# Mutations in a nanobody designed against a VbhA domain protein

The target was an antitoxin VbhA domain-containing protein from Clostridioides.

Target sequence: MEEYLIKNTTKEQRREFVNGALAIGSIDSREPELDVKKLMDEYVDGNKELEDVRIEIIKLYERKYNVKKEN

Starting nanobody, the first reference (residues numbered sequentially): QVQLQESGGGLEQAGDSLRLSCAASGLTSGFIVDGWFRQAPGKEREFVAYIDSFFDRTYYTNSVKGRFTISRDNAKNTVYLQMNSLKPEDTAVYYCARKRITRGNVLTEEYFYWGQGTQVTVSS

Backbone model:
Amino acid sequence: MEEYLIKNTTKEQRREFVNGALAIGSIDSREPELDVKKLMDEYVDGNKELEDVRIEIIKLYERKYNVKKEN
Amino acid sequence: QVQLQESGGGLEQAGDSLRLSCAASGLTSGFIVDGWFRQAPGKEREFVAYIDSFFDRTYYTNSVKGRFTISRDNAKNTVYLQMNSLKPEDTAVYYCARKRITRGNVLTEEYFYWGQGTQVTVSS
């Protein structure tokens, strides 16, 4: 979505979105929540586009649940 | 402009199941939250469930957890509320609503688009 691109946003707008998205979060484990916050901060700071961060977060959750199934 | 329309309400007996649909027409730019709210006679409209398009995560008010399931079909631009194990206390007009991702997903005043409502009546 082009409206979220770093070039089309300010740092404040990116922070506001991230705060809203994290407030949607369900009950989260401390480790994955911290990792999610760090990834979203890369978008806020202008280092990674939002869709790339979203994909990384989804992969993080998939790896976590797959490990849990090993027993 | 986005328009929302609920369907699937009706008269059910306690213990029955019912699925509500919320069809959206028009395009909504950006990531969104879709929610279901309900209003019983003489009460304020209350949050039931929401689903977001960014994480695809769901949340439910405590009185419906384990009984209701919210889901979304992106191809049909439609949000569903599957209601199982219905109770007389679930009797209400059910509304779907949509907003962009912000804080306040359980707050009615944060939602900008609303459907007209569909009546669900559950008799004992």

All structures and effects on binding described here were computational predictions, not measurements.

## G30S

Binder Gly30, in CDR1, lay in marginal contact with target Met1, Glu3 and Tyr4. The G30S mutant showed greatly diminished predicted binding, and the reference was kept. No reliable complex emerged. The loop may have needed a backbone shape favored by glycine, or lacked room for a side chain.

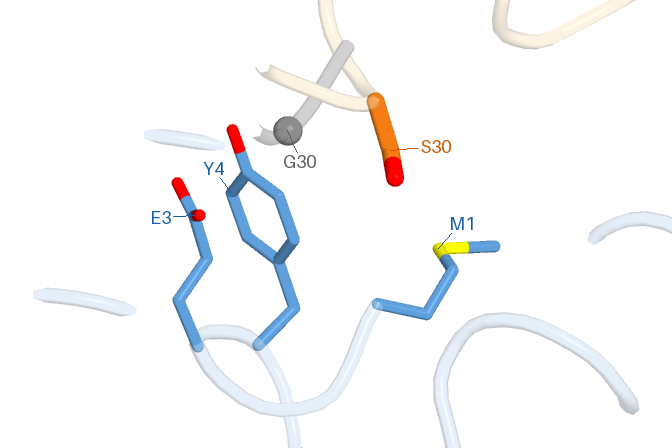
G30S beside target Met1, Glu3 and Tyr4, with the old side chain gray, the new one orange and target residues blue. Only one of the repeated predictions is pictured each time, with dashes for its possible hydrogen bonds; the description keeps to bonds found in a majority of the models.

## G104N

Binder Gly104, in CDR3, had no consistent contact with the target. All told, the G104N variant was predicted to bind far more weakly, and it was dropped. Its position on the target was uncertain, and the contacts offered no explanation.

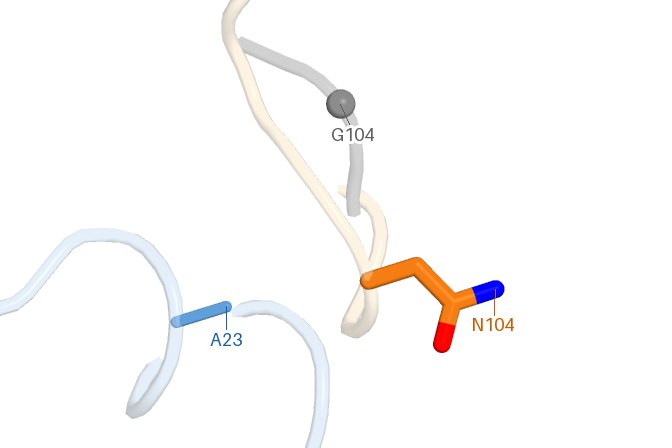
G104N overlaid on the reference pose, with target Ala23.

## F31N, S53T, F54Y and N105S

Binder Phe31 contacted target Met1, Tyr4, Phe17, Leu50 and Arg54, and made a backbone hydrogen bond to Tyr4. Binder Phe54 contacted target Phe17, Ala21, Met40, Leu50 and Arg54, with a backbone hydrogen bond to Arg54. Binder Ser53 and Asn105 only grazed target Arg54 and Ile24, respectively.

This variant was expected to lose much of the reference's affinity and was set aside. It could not be placed with confidence. Adding polarity at both phenylalanine sites probably disrupted packing against a largely hydrophobic patch, although no mutation was isolated.

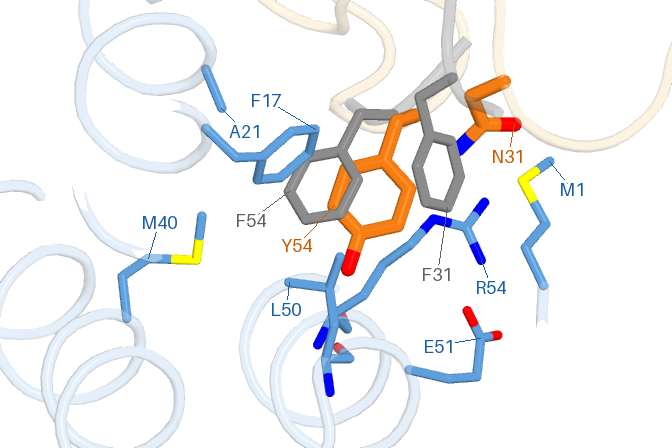
F31N and F54Y overlaid on the reference pose, with target Met1, Phe17, Ala21, Met40, Leu50 and Arg54.

## F54W

Binder Phe54, in CDR2, sat among target Phe17, Ala21, Met40, Leu50 and Arg54. Mutant F54W sharply diminished modelled binding and was not retained. No dependable binding arrangement was found. Tryptophan preserved aromatic character, so its larger ring system may have exceeded the available space.

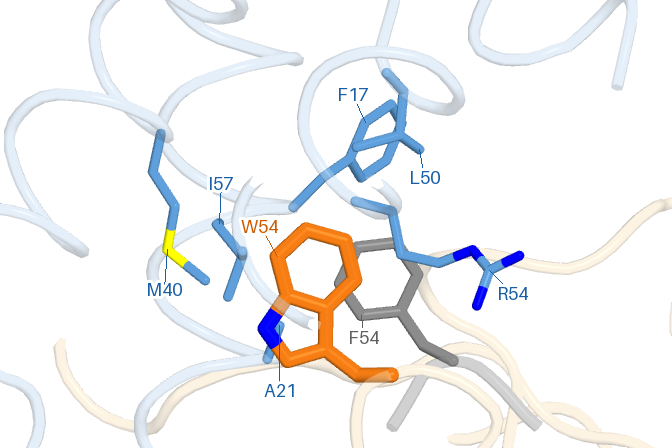
F54W with target Phe17, Ala21, Met40, Leu50, Arg54 and Ile57.

## R57I

Binder Arg57, in CDR2, formed a hydrogen bond with target Tyr61. Overall, the R57I variant was computed to bind much more weakly, leaving the reference unchanged. The complex was poorly defined. The short, branched isoleucine side chain could not donate a hydrogen bond, suggesting that arginine's reach and polar tip mattered.

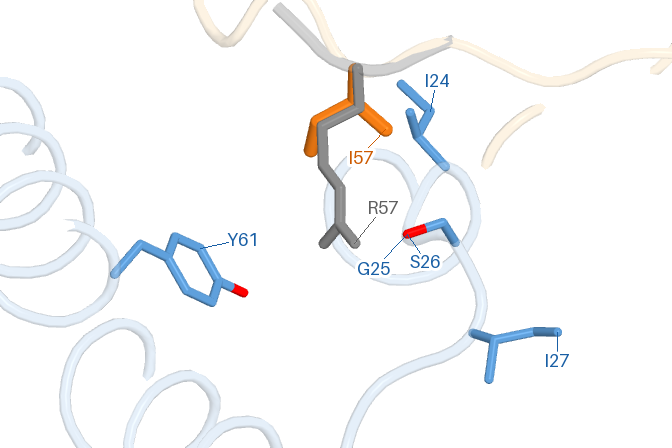
R57I overlaid on the reference pose, with target Ile24, Gly25, Ile27 and Tyr61.

## F55K

Binder Phe55, in CDR2, rested against target Ala21 and Ile57. The F55K variant was predicted to suffer a large loss of affinity and was discarded. It had no well-supported pose. Lysine probably introduced an unfavorable charge at a hydrophobic site, near the like-charged target Arg54.

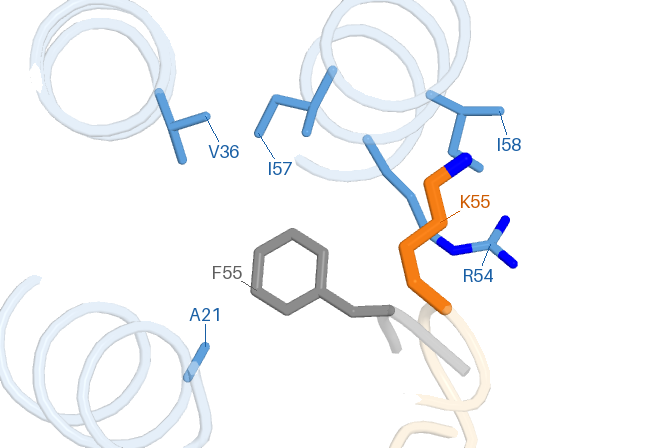
F55K overlaid on the reference pose, with target Ala21, Val36, Arg54, Ile57 and Ile58.

## V33I, F55L, V106P and T108S

Binder Val33, in CDR1, touched target Ile24, and binder Phe55 touched target Ala21 and Ile57. Binder Val106 and Thr108, in CDR3, made no lasting contact. This mutant enhanced predicted binding and became the reference, with all four mutations carried forward.

The nanobody shifted on the target. Binder Ile33 still met target Ile24, while binder Leu55 kept target Ile57 but lost Ala21. Binder Pro106 reached target Gly20, Ala23 and Ile24, and binder Ser108 stayed off the interface. Binder Phe47, Tyr59 and Leu107 all gained contact with target Ile27. Wider hydrophobic coverage, perhaps helped by proline stiffening CDR3, was a plausible cause, but the gain could not be assigned to one mutation.

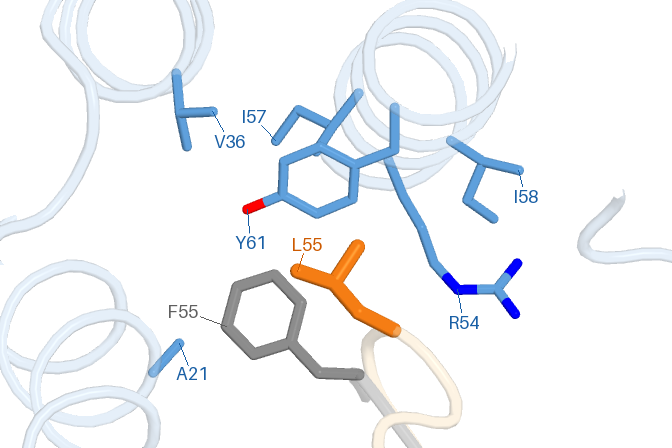
F55L with target Ala21, Val36, Arg54, Ile57, Ile58 and Tyr61.

## F31W

Binder Phe31, in CDR1, engaged target Met1, Tyr4, Phe17, Leu50 and Arg54. On balance, the F31W variant was predicted to bind more weakly than the reference and was not adopted.

Binder Trp31 kept target Leu50 and Tyr4, including the backbone hydrogen bond, but exchanged Met1, Phe17 and Arg54 for Ala21 and Met40. As the pose moved, binder Phe54 left target Phe17 and Ala21 for Met1, and binder Asp52 lost target Ile24. Binder Tyr50 gained target Ile24, and binder Lys65 formed a salt bridge with target Asp28. These additions apparently did not compensate for the larger ring displacing its aromatic partner.

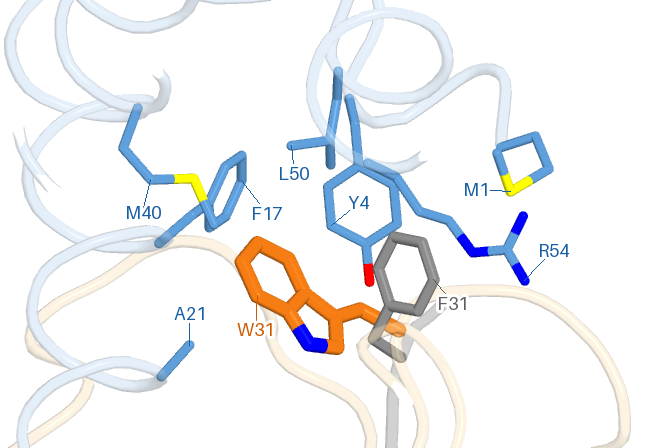
F31W with target Met1, Tyr4, Phe17, Ala21, Met40, Leu50 and Arg54.

## S53E

Binder Ser53, in CDR2, made only slight contact with target Arg54. The S53E variant was expected to lose substantial affinity, so serine was kept. No credible complex formed, despite the possibility of charge pairing with that arginine. A longer, charged side chain may have disturbed the loop presenting binder Phe54.

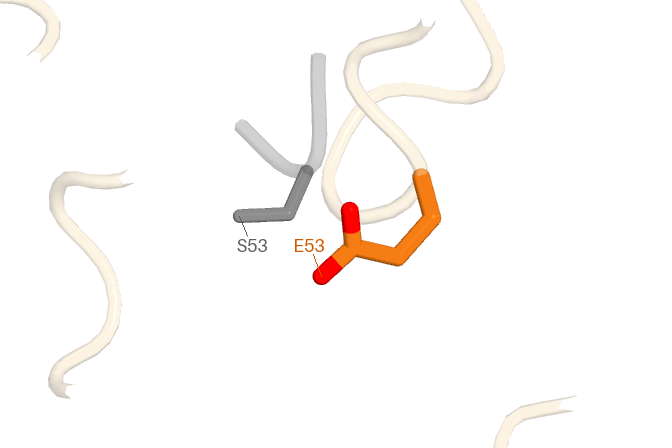
S53E overlaid on the reference pose, with no target residue close enough to be drawn.

## F112D

Binder Phe112, in CDR3, did not contact the target consistently. Mutant F112D enhanced computed binding and replaced the reference.

Binder Asp112 also remained outside the interface. Elsewhere, binder Tyr50 gained packing against target Ile24 and a hydrogen bond to its backbone, and binder Arg57 also met that isoleucine. Binder Phe47 lost target Ile27, and binder Tyr59 lost target Ile24 and Gly25. The benefit was presumably indirect, perhaps through a change in how CDR3 settled.

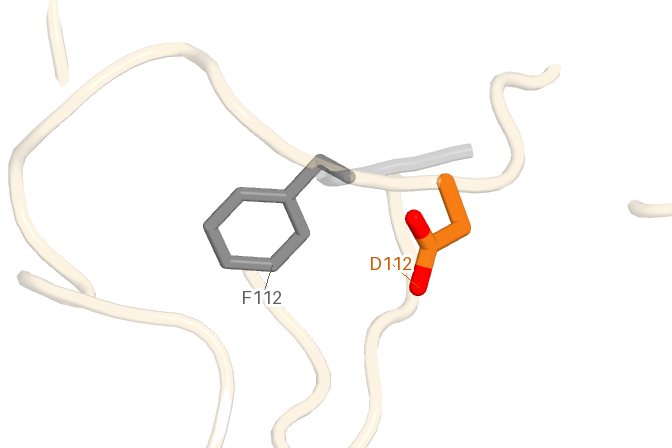
F112D, with no target residue near enough to be shown.

## F31Y

Binder Phe31 still lay against target Met1, Tyr4, Phe17, Leu50 and Arg54. All told, the F31Y variant was predicted to bind far more weakly and was rejected. Its placement was unreliable. Tyrosine added only a hydroxyl, which may have been crowded or left without a polar partner. Together with F31W, this suggested a site closely matched to phenylalanine.

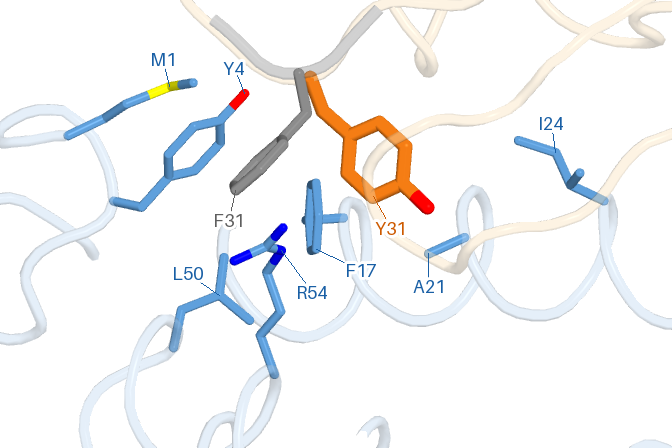
F31Y overlaid on the reference pose, with target Met1, Tyr4, Phe17, Leu50 and Arg54.

## G104N

Binder Gly104 still lacked a persistent target contact when this mutation was applied to the current reference. The G104N variant was predicted to gain affinity and became the new reference.

Binder Asn104 made no stable contact either, so the interface did not explain the gain. The same mutation had been strongly unfavorable in the starting design. Its effect apparently depended on the intervening changes, possibly V106P, T108S or F112D in the same loop.

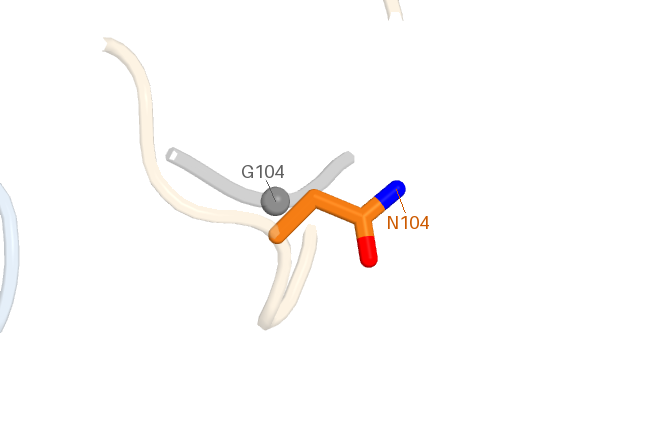
G104N, with no target residue within drawing distance.

## D52M

Binder Asp52, in CDR2, lay against target Ile24. Mutant D52M greatly diminished predicted binding and was not carried forward. The complex could not be modelled reliably. Although methionine might have seemed a better partner for isoleucine, the short aspartate may have fitted the space better or supported the loop through hydrogen bonds.

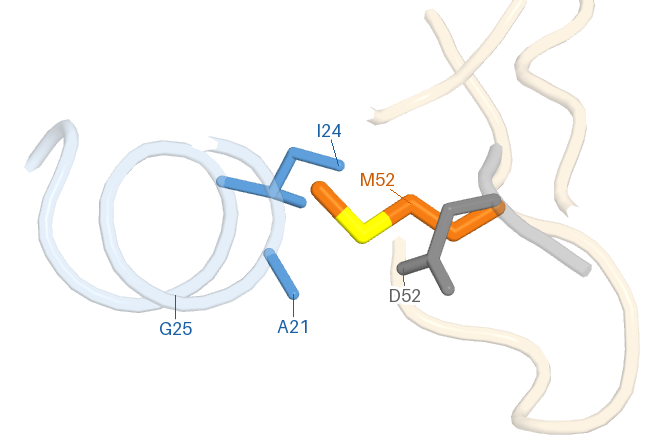
D52M overlaid on the reference pose, with target Ala21, Ile24 and Gly25.

## I33W

Binder Ile33 was in contact with target Ile24. Overall, the I33W variant was computed to bind much more weakly, and isoleucine was retained. Binder Trp33 touched target Gly20 instead, and binder Ile101 also lost target Ile24. The bulky ring probably disrupted a close fit around that residue, which both valine and isoleucine had allowed.

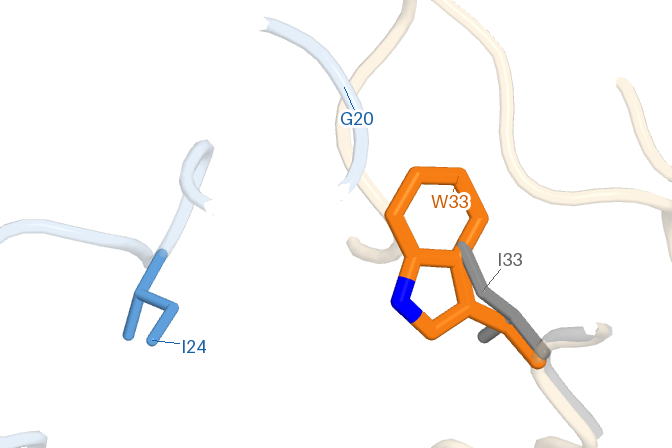
I33W with target Gly20 and Ile24.

## G30A, R57Y, I101D and T102R

In this reference, binder Gly30 made a backbone hydrogen bond to target Glu3. Binder Arg57 touched target Ile24 and hydrogen-bonded to the backbone of target Ala21. In CDR3, binder Ile101 covered target Phe17, Gly20, Ala21 and Ile24, while binder Thr102 brushed target Gly20.

The variant was expected to lose much of its affinity and was dropped. No convincing pose was obtained. Placing aspartate against a nonpolar helix face was one likely cause, but earlier substitutions at binder positions 30 and 57 had each been damaging alone, so the contributions were unresolved.

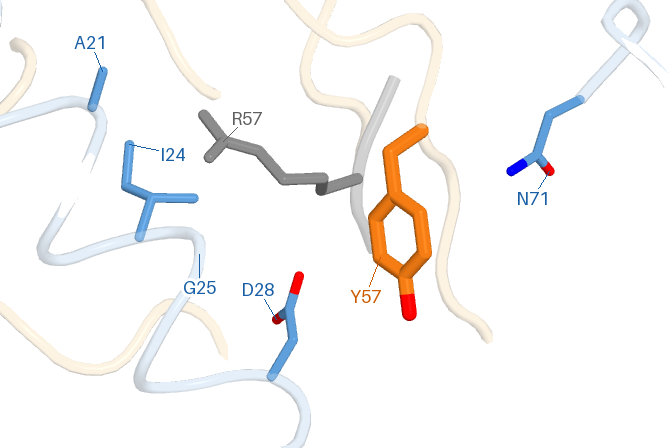
R57Y with target Ala21, Ile24, Gly25 and Asp28.

## Y50I, Y59R, I101M and T102L

Binder Tyr50 contacted target Ile24 and Ile27 and hydrogen-bonded to the Ile24 backbone. Binder Tyr59 lay against target Ile27 and Asp28. Binder Ile101 spanned target Phe17, Gly20, Ala21 and Ile24, and binder Thr102 skimmed target Gly20. This mutant sharply diminished modelled binding, and the reference stood.

The binder settled in an altered position. Its Ile50 kept only the packing against target Ile24, its Arg59 only target Ile27, and its Met101 only target Phe17 and Ala21. Binder Leu102 had no regular contact, and binder Gly30 lost its bond to target Glu3. Binder Arg57 bonded to target Tyr61, and binder Pro106 gained target Gly20. Thinner coverage around target Ile24 and Ile27 probably contributed, though no single mutation could be blamed.

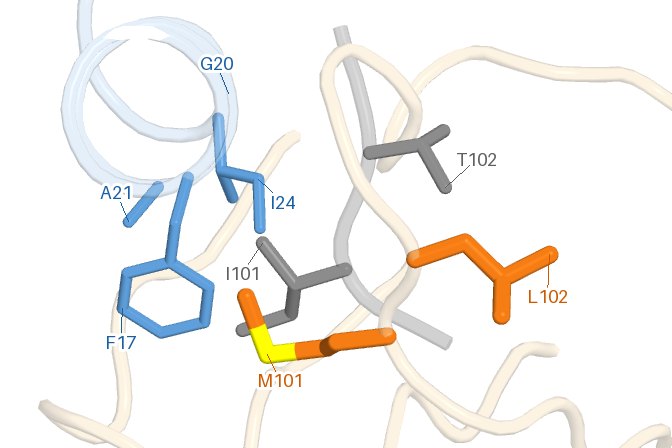
I101M and T102L with target Phe17, Gly20, Ala21 and Ile24.

## S29K, I33F, D52F and Y59H

Binder Ser29 hydrogen-bonded to target Glu3, binder Ile33 and Asp52 both touched target Ile24, and binder Tyr59 contacted target Ile27 and Asp28. Taken together, these mutations were predicted to weaken binding greatly, and none was kept. The binding mode was left undetermined. The new phenylalanines may have overcrowded target Ile24, consistent with I33W and D52M, but the other mutations could also have contributed.

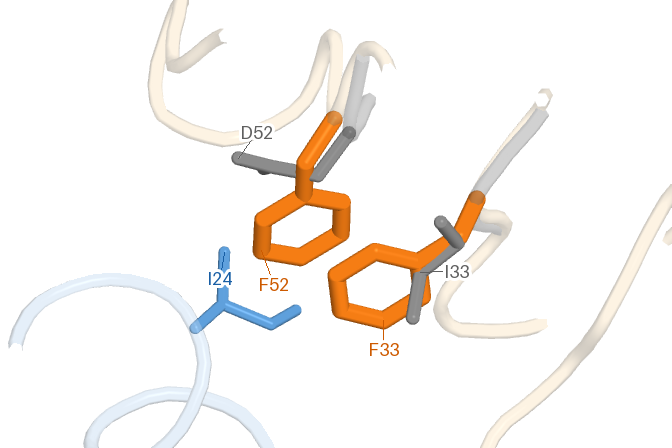
I33F and D52F overlaid on the reference pose, with target Ile24.

## T102Q

Binder Thr102, in CDR3, only lightly touched target Gly20. The T102Q variant was predicted to lose affinity and was not adopted. Binder Gln102 made glancing contact with target Glu16 and Gly20. These contacts did not explain the loss, although the branched threonine may have better supported the loop beside binder Ile101.

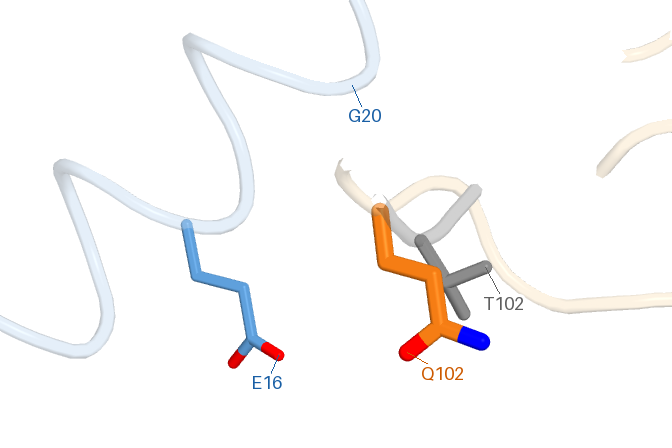
T102Q with target Glu16 and Gly20.

## The final design and the target's preferences

The best design carried V33I, F55L, G104N, V106P, T108S and F112D. It was predicted to bind far better than the starting nanobody, with a confidently modelled interface.

Final sequence: QVQLQESGGGLEQAGDSLRLSCAASGLTSGFIIDGWFRQAPGKEREFVAYIDSFLDRTYYTNSVKGRFTISRDNAKNTVYLQMNSLKPEDTAVYYCARKRITRNNPLSEEYDYWGQGTQVTVSS

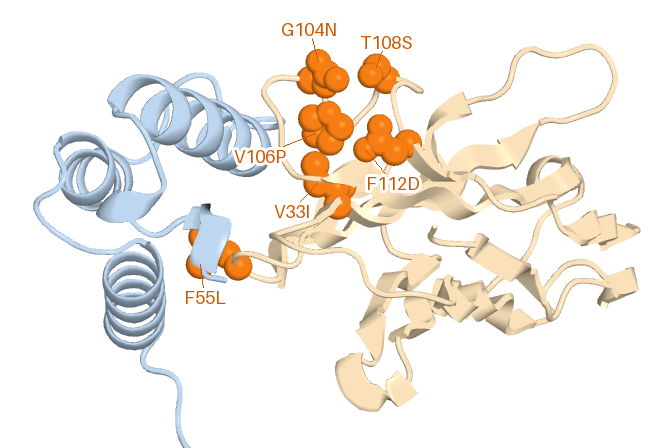
The whole final complex, with the target pale blue, the binder pale orange and side chains that differ from the start as orange spheres.

The predictions favored phenylalanine at binder positions 31 and 54, against the patch around target Phe17, Leu50 and Arg54, and a hydrophobic residue such as leucine at binder position 55, against target Ile57. Around target Ile24, they favored compact side chains at binder Ile33, Asp52, Ile101 and Pro106. Binder Tyr50, Tyr59, Pro106 and Leu107 extended coverage to target Ile27, although their individual contributions were not isolated.

The favored polar contacts came from binder Ser29, Gly30 and Arg100, the last through a salt bridge, to target Glu3, and from binder Tyr50 and Arg57 to the backbone of target Ile24 and Ala21. CDR3 positions 104 and 112 improved predicted binding without direct contact, but Asn104 did so only in the later background.

The predictions argued against larger or more polar rings at binder positions 31 and 54, extra bulk around target Ile24, introducing charge at binder positions 53 and 55, and replacing binder Gly30 or Arg57.